# Reading a nanobody interface on a GAF domain

The surface this nanobody covers combines a short stretch of strand, parts of nearby helices and an exposed loop, mixing hydrophobic side chains with glutamines and threonines. It belongs to a GAF domain-containing protein from Liquorilactobacillus.

Target sequence: MGENNLLLKQLRSLTQGETNLTANLANISAFLYDQLPDLSWSGFYLFDSAEQMLILGPFQGKPACTRIGIGKGVCGQAFQTKQTLIVENVHLFPGHIACDTATNAEIVVPLISSQGASIGVLDLDSRKFGRFKAKDQQFFEQVAQIVENCWN

Starting nanobody: QVQLQESGGGLVQAGGSLRLSCAASGYTVRPYLTGWYRQAPGKEREFVAAIWWDGSTEYADSVKGRFTISRDNAKNTVYLQMNSLKPEDTAVYYCAALLGRGGVLRFYWGQGTQVTVSS

This is the structural model for those sequences.
Amino acid sequence: MGENNLLLKQLRSLTQGETNLTANLANISAFLYDQLPDLSWSGFYLFDSAEQMLILGPFQGKPACTRIGIGKGVCGQAFQTKQTLIVENVHLFPGHIACDTATNAEIVVPLISSQGASIGVLDLDSRKFGRFKAKDQQFFEQVAQIVENCWN
Amino acid sequence: QVQLQESGGGLVQAGGSLRLSCAASGYTVRPYLTGWYRQAPGKEREFVAAIWWDGSTEYADSVKGRFTISRDNAKNTVYLQMNSLKPEDTAVYYCAALLGRGGVLRFYWGQGTQVTVSS
Repeated sequence: MGENNLLLKQLRSLTQGETNLTANLANISAFLYDQLPDLSWSGFYLFDSAEQMLILGPFQGKPACTRIGIGKGVCGQAFQTKQTLIVENVHLFPGHIACDTATNAEIVVPLISSQGASIGVLDLDSRKFGRFKAKDQQFFEQVAQIVENCWN
Repeated sequence: QVQLQESGGGLVQAGGSLRLSCAASGYTVRPYLTGWYRQAPGKEREFVAAIWWDGSTEYADSVKGRFTISRDNAKNTVYLQMNSLKPEDTAVYYCAALLGRGGVLRFYWGQGTQVTVSS
């Protein structure tokens, strides 16, 4: 609890005063990747209304898929349902898109603007099975709120 | 409170058939995904078949053409019809459902039912 509260305070400070979305997403991705244990990927997929697809945004980790269909894979399902999706073992998720074959667990948090529009998703991967729990859901949903506050 | 209970397992000769059932309780909304998984002794659990909210289905390559997943929404039950069974299909079969509770989607698992295919 206290460590997560400190990390959130640091993230708010990191993004305070910066108005460029790309810069904030890049720094948030890097901060999470650097400060949290057992992450193999940290980043964003952003909704492109013209293509009706999720497009790869800023991230840390190995190269990833550049486009994900709505409702496809973990990211596509989290975006479509507008609910955080925790997958303890991605190899058991039917239709999983294996952009990084070393990924074993994933959490995806949908991003919703203040006007209710679906922005995209925050996506975190781990090589450790079962890495993401209910405590992580709470933390990453608060990170998503910081991201959503950067969106204007 | 979410409960998934598998049934229909047993001993069957190669070439035979079994129908597994997964009865669900403890939630009021249809799962985004319900699926069947299996685990043979000394092996990792593997995907077998799934049915999505919209009724579309997916199958592991090893079971395509032999297994059929179906859903009865009135009974809140998902079935796996297993035909042309092989000794390699011997495993504990688990039902799993992707459900949203408290604003998060996650998998809930049953306790499993044994399927044994004798040669």

On the target, the strand supplies L85 and I86, preceded by Q83 and T84. The loop supplies L92, F93 and P94, and the helices supply Q77, T81 and Q137. Numbering runs sequentially along each chain rather than following an antibody scheme.

All structures and binding outcomes here are computed, and none is measured. Each variant is compared with the parent sequence, meaning the best design up to that point.

## G100S

What happens when this CDR3 glycine gains a small hydroxyl side chain?

Prediction: With G100S, the modelled interaction gets stronger. Glycine only grazes target Q83, whereas serine forms a hydrogen bond with it, which plausibly explains the gain. The edit joins the parent sequence.

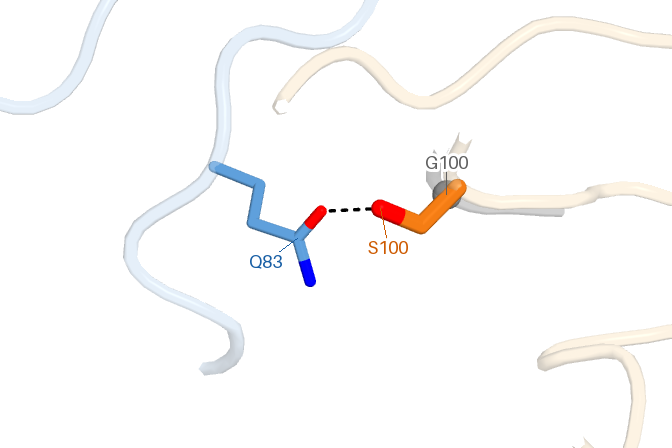
G100S beside target Q83, with the old side chain in gray, the new one in orange and the target in blue. In every panel, a dashed line is a polar contact in that particular model; the text follows the consensus of the predictions, so the two can differ.

## W52S

And if serine takes the place of a tryptophan in CDR2?

Prediction: W52S is predicted to bind far worse. The tryptophan lies against target Q77, F93 and P94, while the serine variant has no reliable modelled position on the target. Serine is probably too small to cover that patch, and W52 stays.

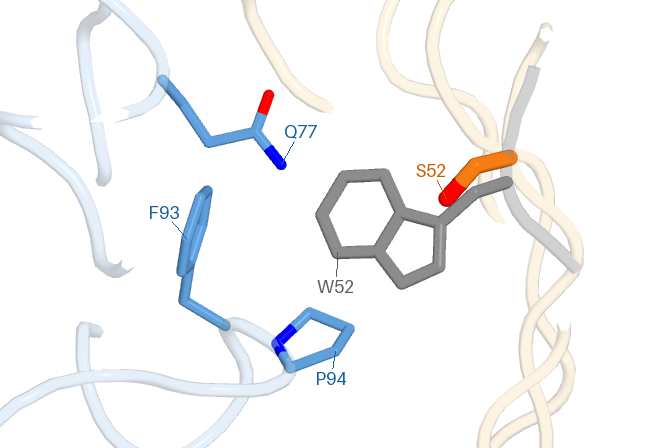
W52S with target Q77, F93 and P94.

## W52H

How does histidine, an aromatic residue, fare at the same position?

Prediction: The modelled interaction gets much weaker with W52H. No dependable arrangement replaces the one in which tryptophan meets target Q77, F93 and P94. A smaller, more polar ring appears insufficient, so the edit is dropped.

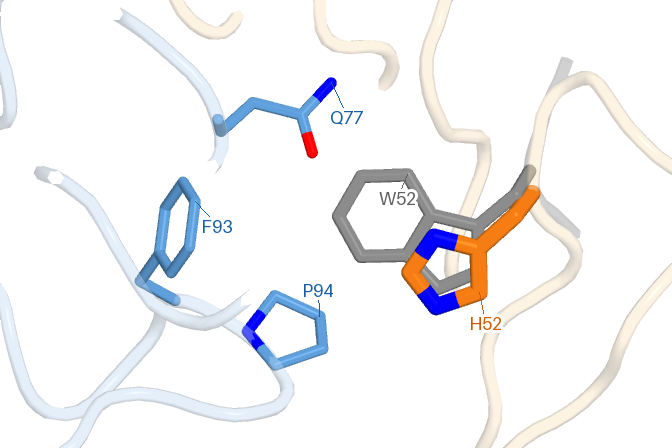
W52H with target Q77, F93 and P94.

## F107Y

What does adding a hydroxyl to this CDR3 ring do?

Prediction: F107Y is predicted to bind far more weakly. Phenylalanine rests against target F93, but the tyrosine variant cannot be placed with confidence. The hydroxyl may crowd a hydrophobic contact or be buried without a hydrogen-bond partner. F107 remains.

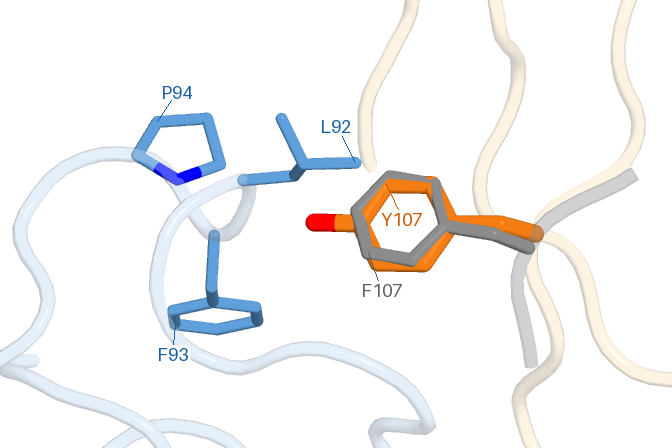
F107Y near target L92, F93 and P94.

## V104A

What follows from trimming a CDR3 valine to alanine?

Prediction: V104A is predicted to bind more tightly. Alanine keeps valine's contacts with target T84, I86 and Q137. Elsewhere, binder R106 gains a hydrogen bond to target Q137, and binder Y32 trades its bond to target Q83 for bonds to Q77 and Q80. The smaller side chain may let the binder settle more comfortably. This edit is carried forward alongside G100S.

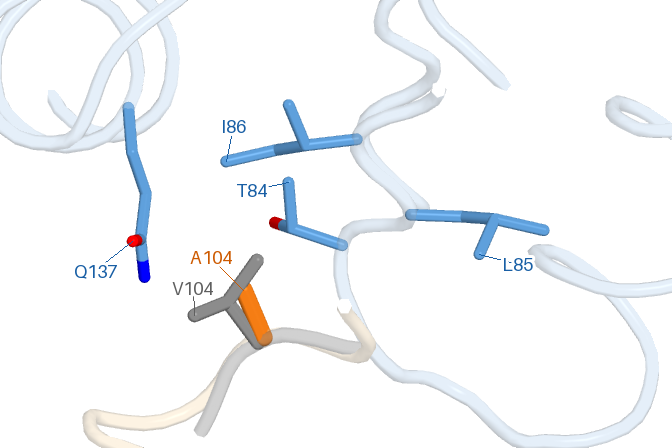
V104A with target T84, L85, I86 and Q137.

## G103Y

Suppose the neighbouring CDR3 glycine becomes tyrosine: what changes?

Prediction: G103Y makes the modelled interaction much weaker. Like glycine, tyrosine only brushes target Q83, T84, Q137 and E141. Meanwhile, binder A104 loses its contact with target I86, and binder Y32 switches its hydrogen bonding from target Q77 and Q80 back to Q83. The ring seems to disturb the loop without adding useful packing, so glycine stays.

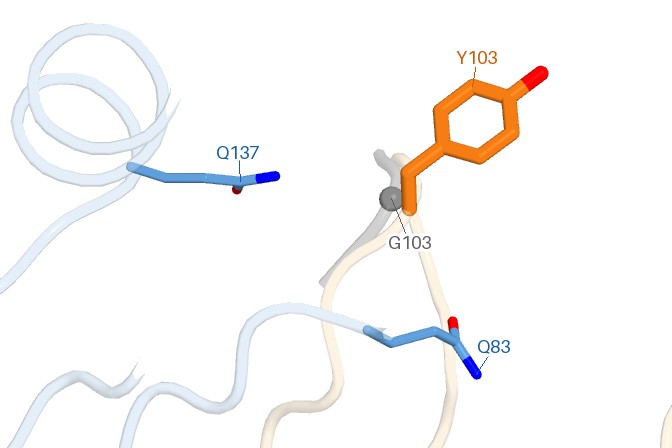
G103Y with target Q83 and Q137.

## W52Q

How does glutamine's flexible amide compare with the CDR2 tryptophan?

Prediction: The W52Q variant is predicted to bind much worse. In the current parent sequence, tryptophan presses against target Q77 and P94, whereas glutamine makes no lasting contact. Binder Y32 also exchanges its bonds to target Q77 and Q80 for one to Q83. Loss of the broad ring is the likely cause, and the edit is set aside.

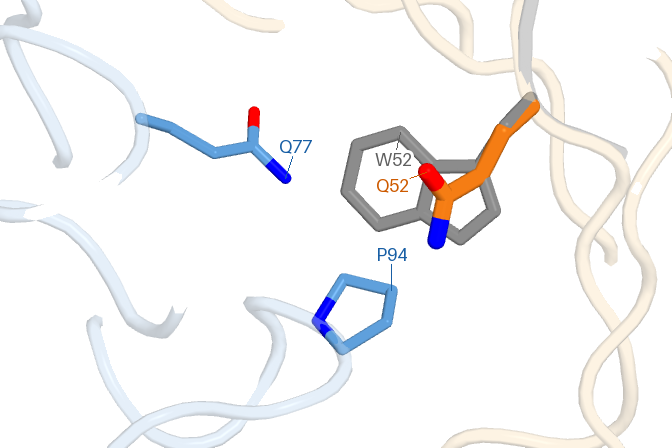
W52Q with target Q77 and P94.

## A104Y

What if CDR3 position 104, now alanine, carries an aromatic ring?

Prediction: A104Y is predicted to bind far more weakly. Tyrosine retains the contacts with target T84, I86 and Q137 and also reaches A134. However, the backbone of binder G102 loses its hydrogen bond to target Q137, and binder Y32 bonds to target Q83 instead of Q77 and Q80. The bulk probably displaces neighbours, so touching more of the target need not help. Alanine is kept.

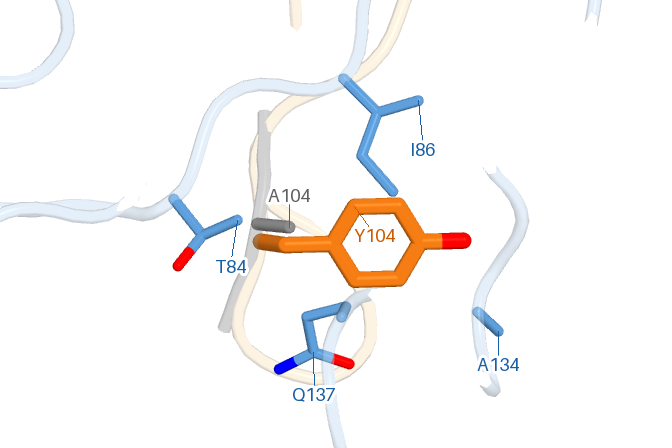
A104Y with target T84, I86, A134 and Q137.

## L98N

What comes of exchanging a CDR3 leucine for a polar residue of similar shape?

Prediction: With L98N, the modelled interaction gets far weaker. Leucine makes a hydrophobic contact with target L85, and with asparagine the binder's placement becomes uncertain. An amide there would probably give up water without gaining a polar partner. L98 stays.

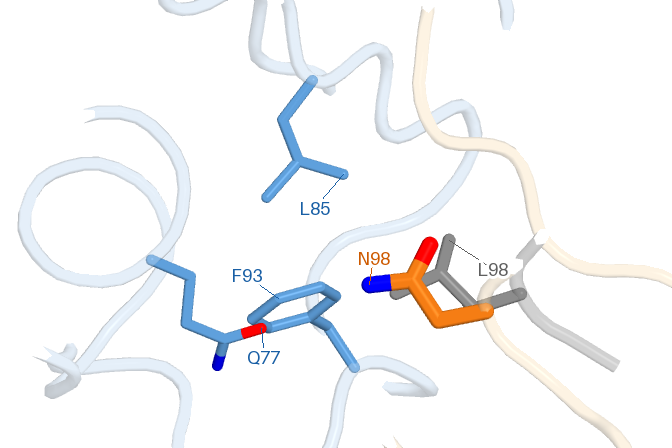
L98N near target Q77, L85 and F93.

## W52D

What does a negative charge do at position 52 in CDR2?

Prediction: W52D is predicted to bind far worse. Tryptophan covers target Q77 and P94, but aspartate yields no trustworthy complex. Since uncharged replacements also fare badly, the missing ring system is a simpler explanation than charge alone. The parent sequence is unchanged.

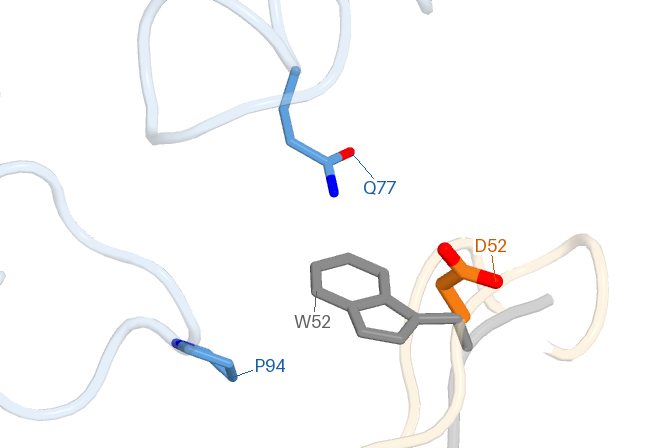
W52D with target Q77 and P94.

## A50Y

How does the interface respond when a nearby CDR2 alanine becomes tyrosine?

Prediction: The modelled interaction gets much weaker with A50Y. Alanine lightly touches target P94, and the tyrosine variant finds no convincing fit. Binder L33, F47 and W52 also gather around that proline, so there may be no room for another ring. A50 is retained.

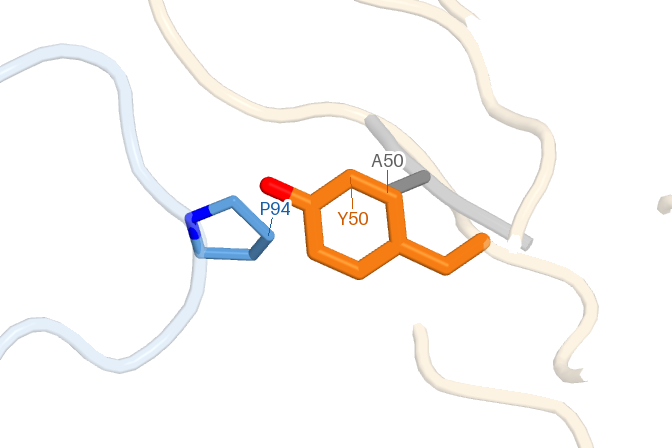
A50Y beside target P94.

## Y32E

What happens when a CDR1 tyrosine gives way to glutamate?

Prediction: Y32E is predicted to bind better. Tyrosine hydrogen-bonds to target Q77 and Q80 and lies against Q77 and T81, while glutamate keeps only the T81 contact. The contacts do not explain this improvement. Y32E joins G100S+V104A in the parent sequence.

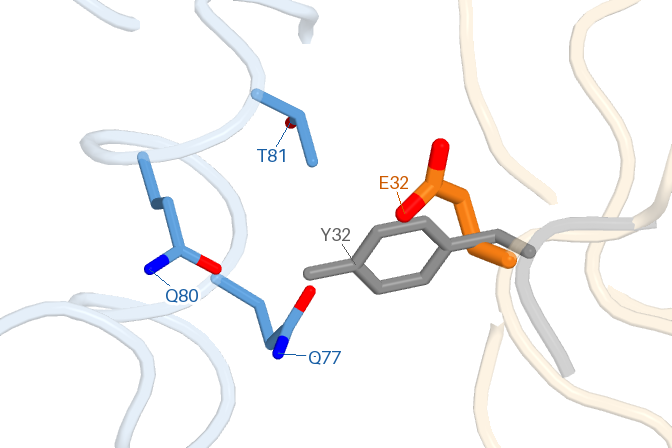
Y32E with target Q77, Q80 and T81.

## L105D

And what does an acidic residue do in place of this CDR3 leucine?

Prediction: L105D is predicted to bind much more weakly. Leucine nestles against target T81, Q83 and L85 while its backbone hydrogen-bonds to the backbone of target T84 and I86. The aspartate variant has no reliable bound arrangement. Burying a charge here plausibly undermines both the packing and the backbone pairing, and the edit is not kept.

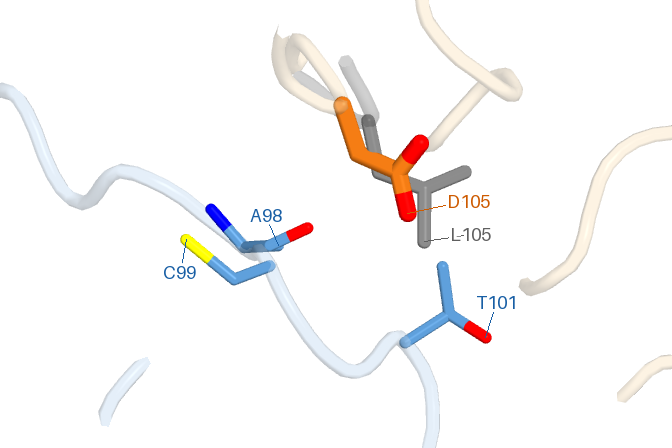
L105D, with the old binder superimposed on the new pose and target A98, C99 and T101 drawn.

## G103L

How does an aliphatic side chain fare at CDR3 position 103?

Prediction: G103L leaves the modelled interaction far weaker. Glycine skims target T84, Q137 and E141, but leucine skims only Q137, and binder G102 loses its backbone hydrogen bond to that residue. Together with G103Y, this suggests the loop needs glycine's small size or backbone freedom. G103 remains.

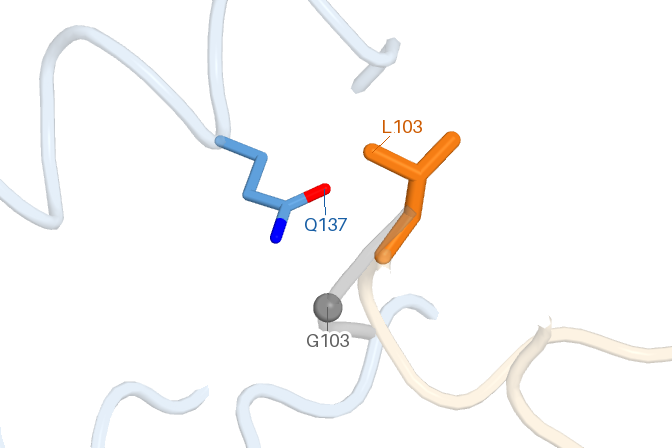
G103L beside target Q137.

## S100N

What changes if CDR3 position 100 offers an amide instead of a hydroxyl?

Prediction: S100N is predicted to bind about as well as the parent sequence. Asparagine preserves serine's hydrogen bond to target Q83, so either polar group seems to serve. Binder G103 gains a backbone hydrogen bond to target Q137 without evident benefit. Serine stays.

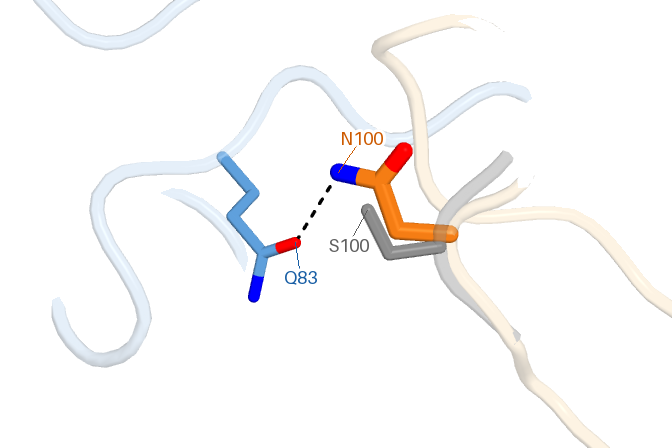
S100N beside target Q83.

## G100S+V104A+Y32E

The best design overall carries G100S+V104A+Y32E. It is predicted to bind far better than the starting nanobody, and its interface is modelled with confidence.

Final sequence: QVQLQESGGGLVQAGGSLRLSCAASGYTVRPELTGWYRQAPGKEREFVAAIWWDGSTEYADSVKGRFTISRDNAKNTVYLQMNSLKPEDTAVYYCAALLSRGGALRFYWGQGTQVTVSS

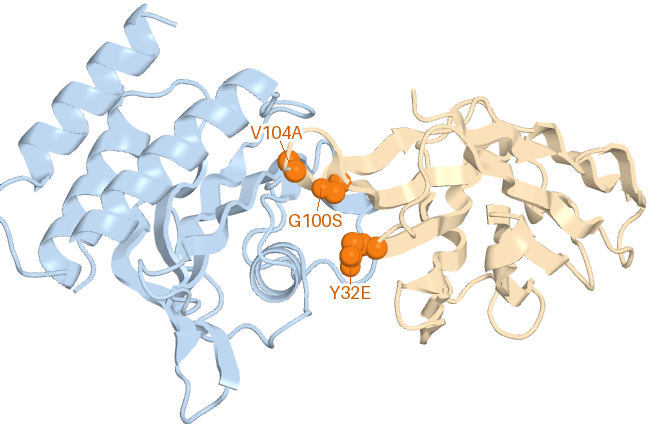
The whole final complex, with the target in pale blue, the binder in pale orange and the side chains of G100S+V104A+Y32E as orange spheres.

What, then, does this target want from a binder? Around its L92, F93 and P94 loop, the predictions favor tryptophan at binder position 52, phenylalanine at 107 and a small residue at 50. Binder L33 and framework residues Y37, R45, F47 and W109 also contact this loop, though no variant tests them.

Along the target strand, the predictions favor leucines at binder positions 98 and 105, with the backbone of 105 paired to target T84 and I86. Nearby in the binder, they favor glycine at 103, alanine at 104 and, at 100, a serine or asparagine that can hydrogen-bond to target Q83. Glutamate is preferred to tyrosine at binder position 32, for reasons that remain unclear.

The edits to avoid, on these predictions, are those that shrink binder W52, add polarity at 98, 105 or 107, or add bulk at 50, 103 or 104.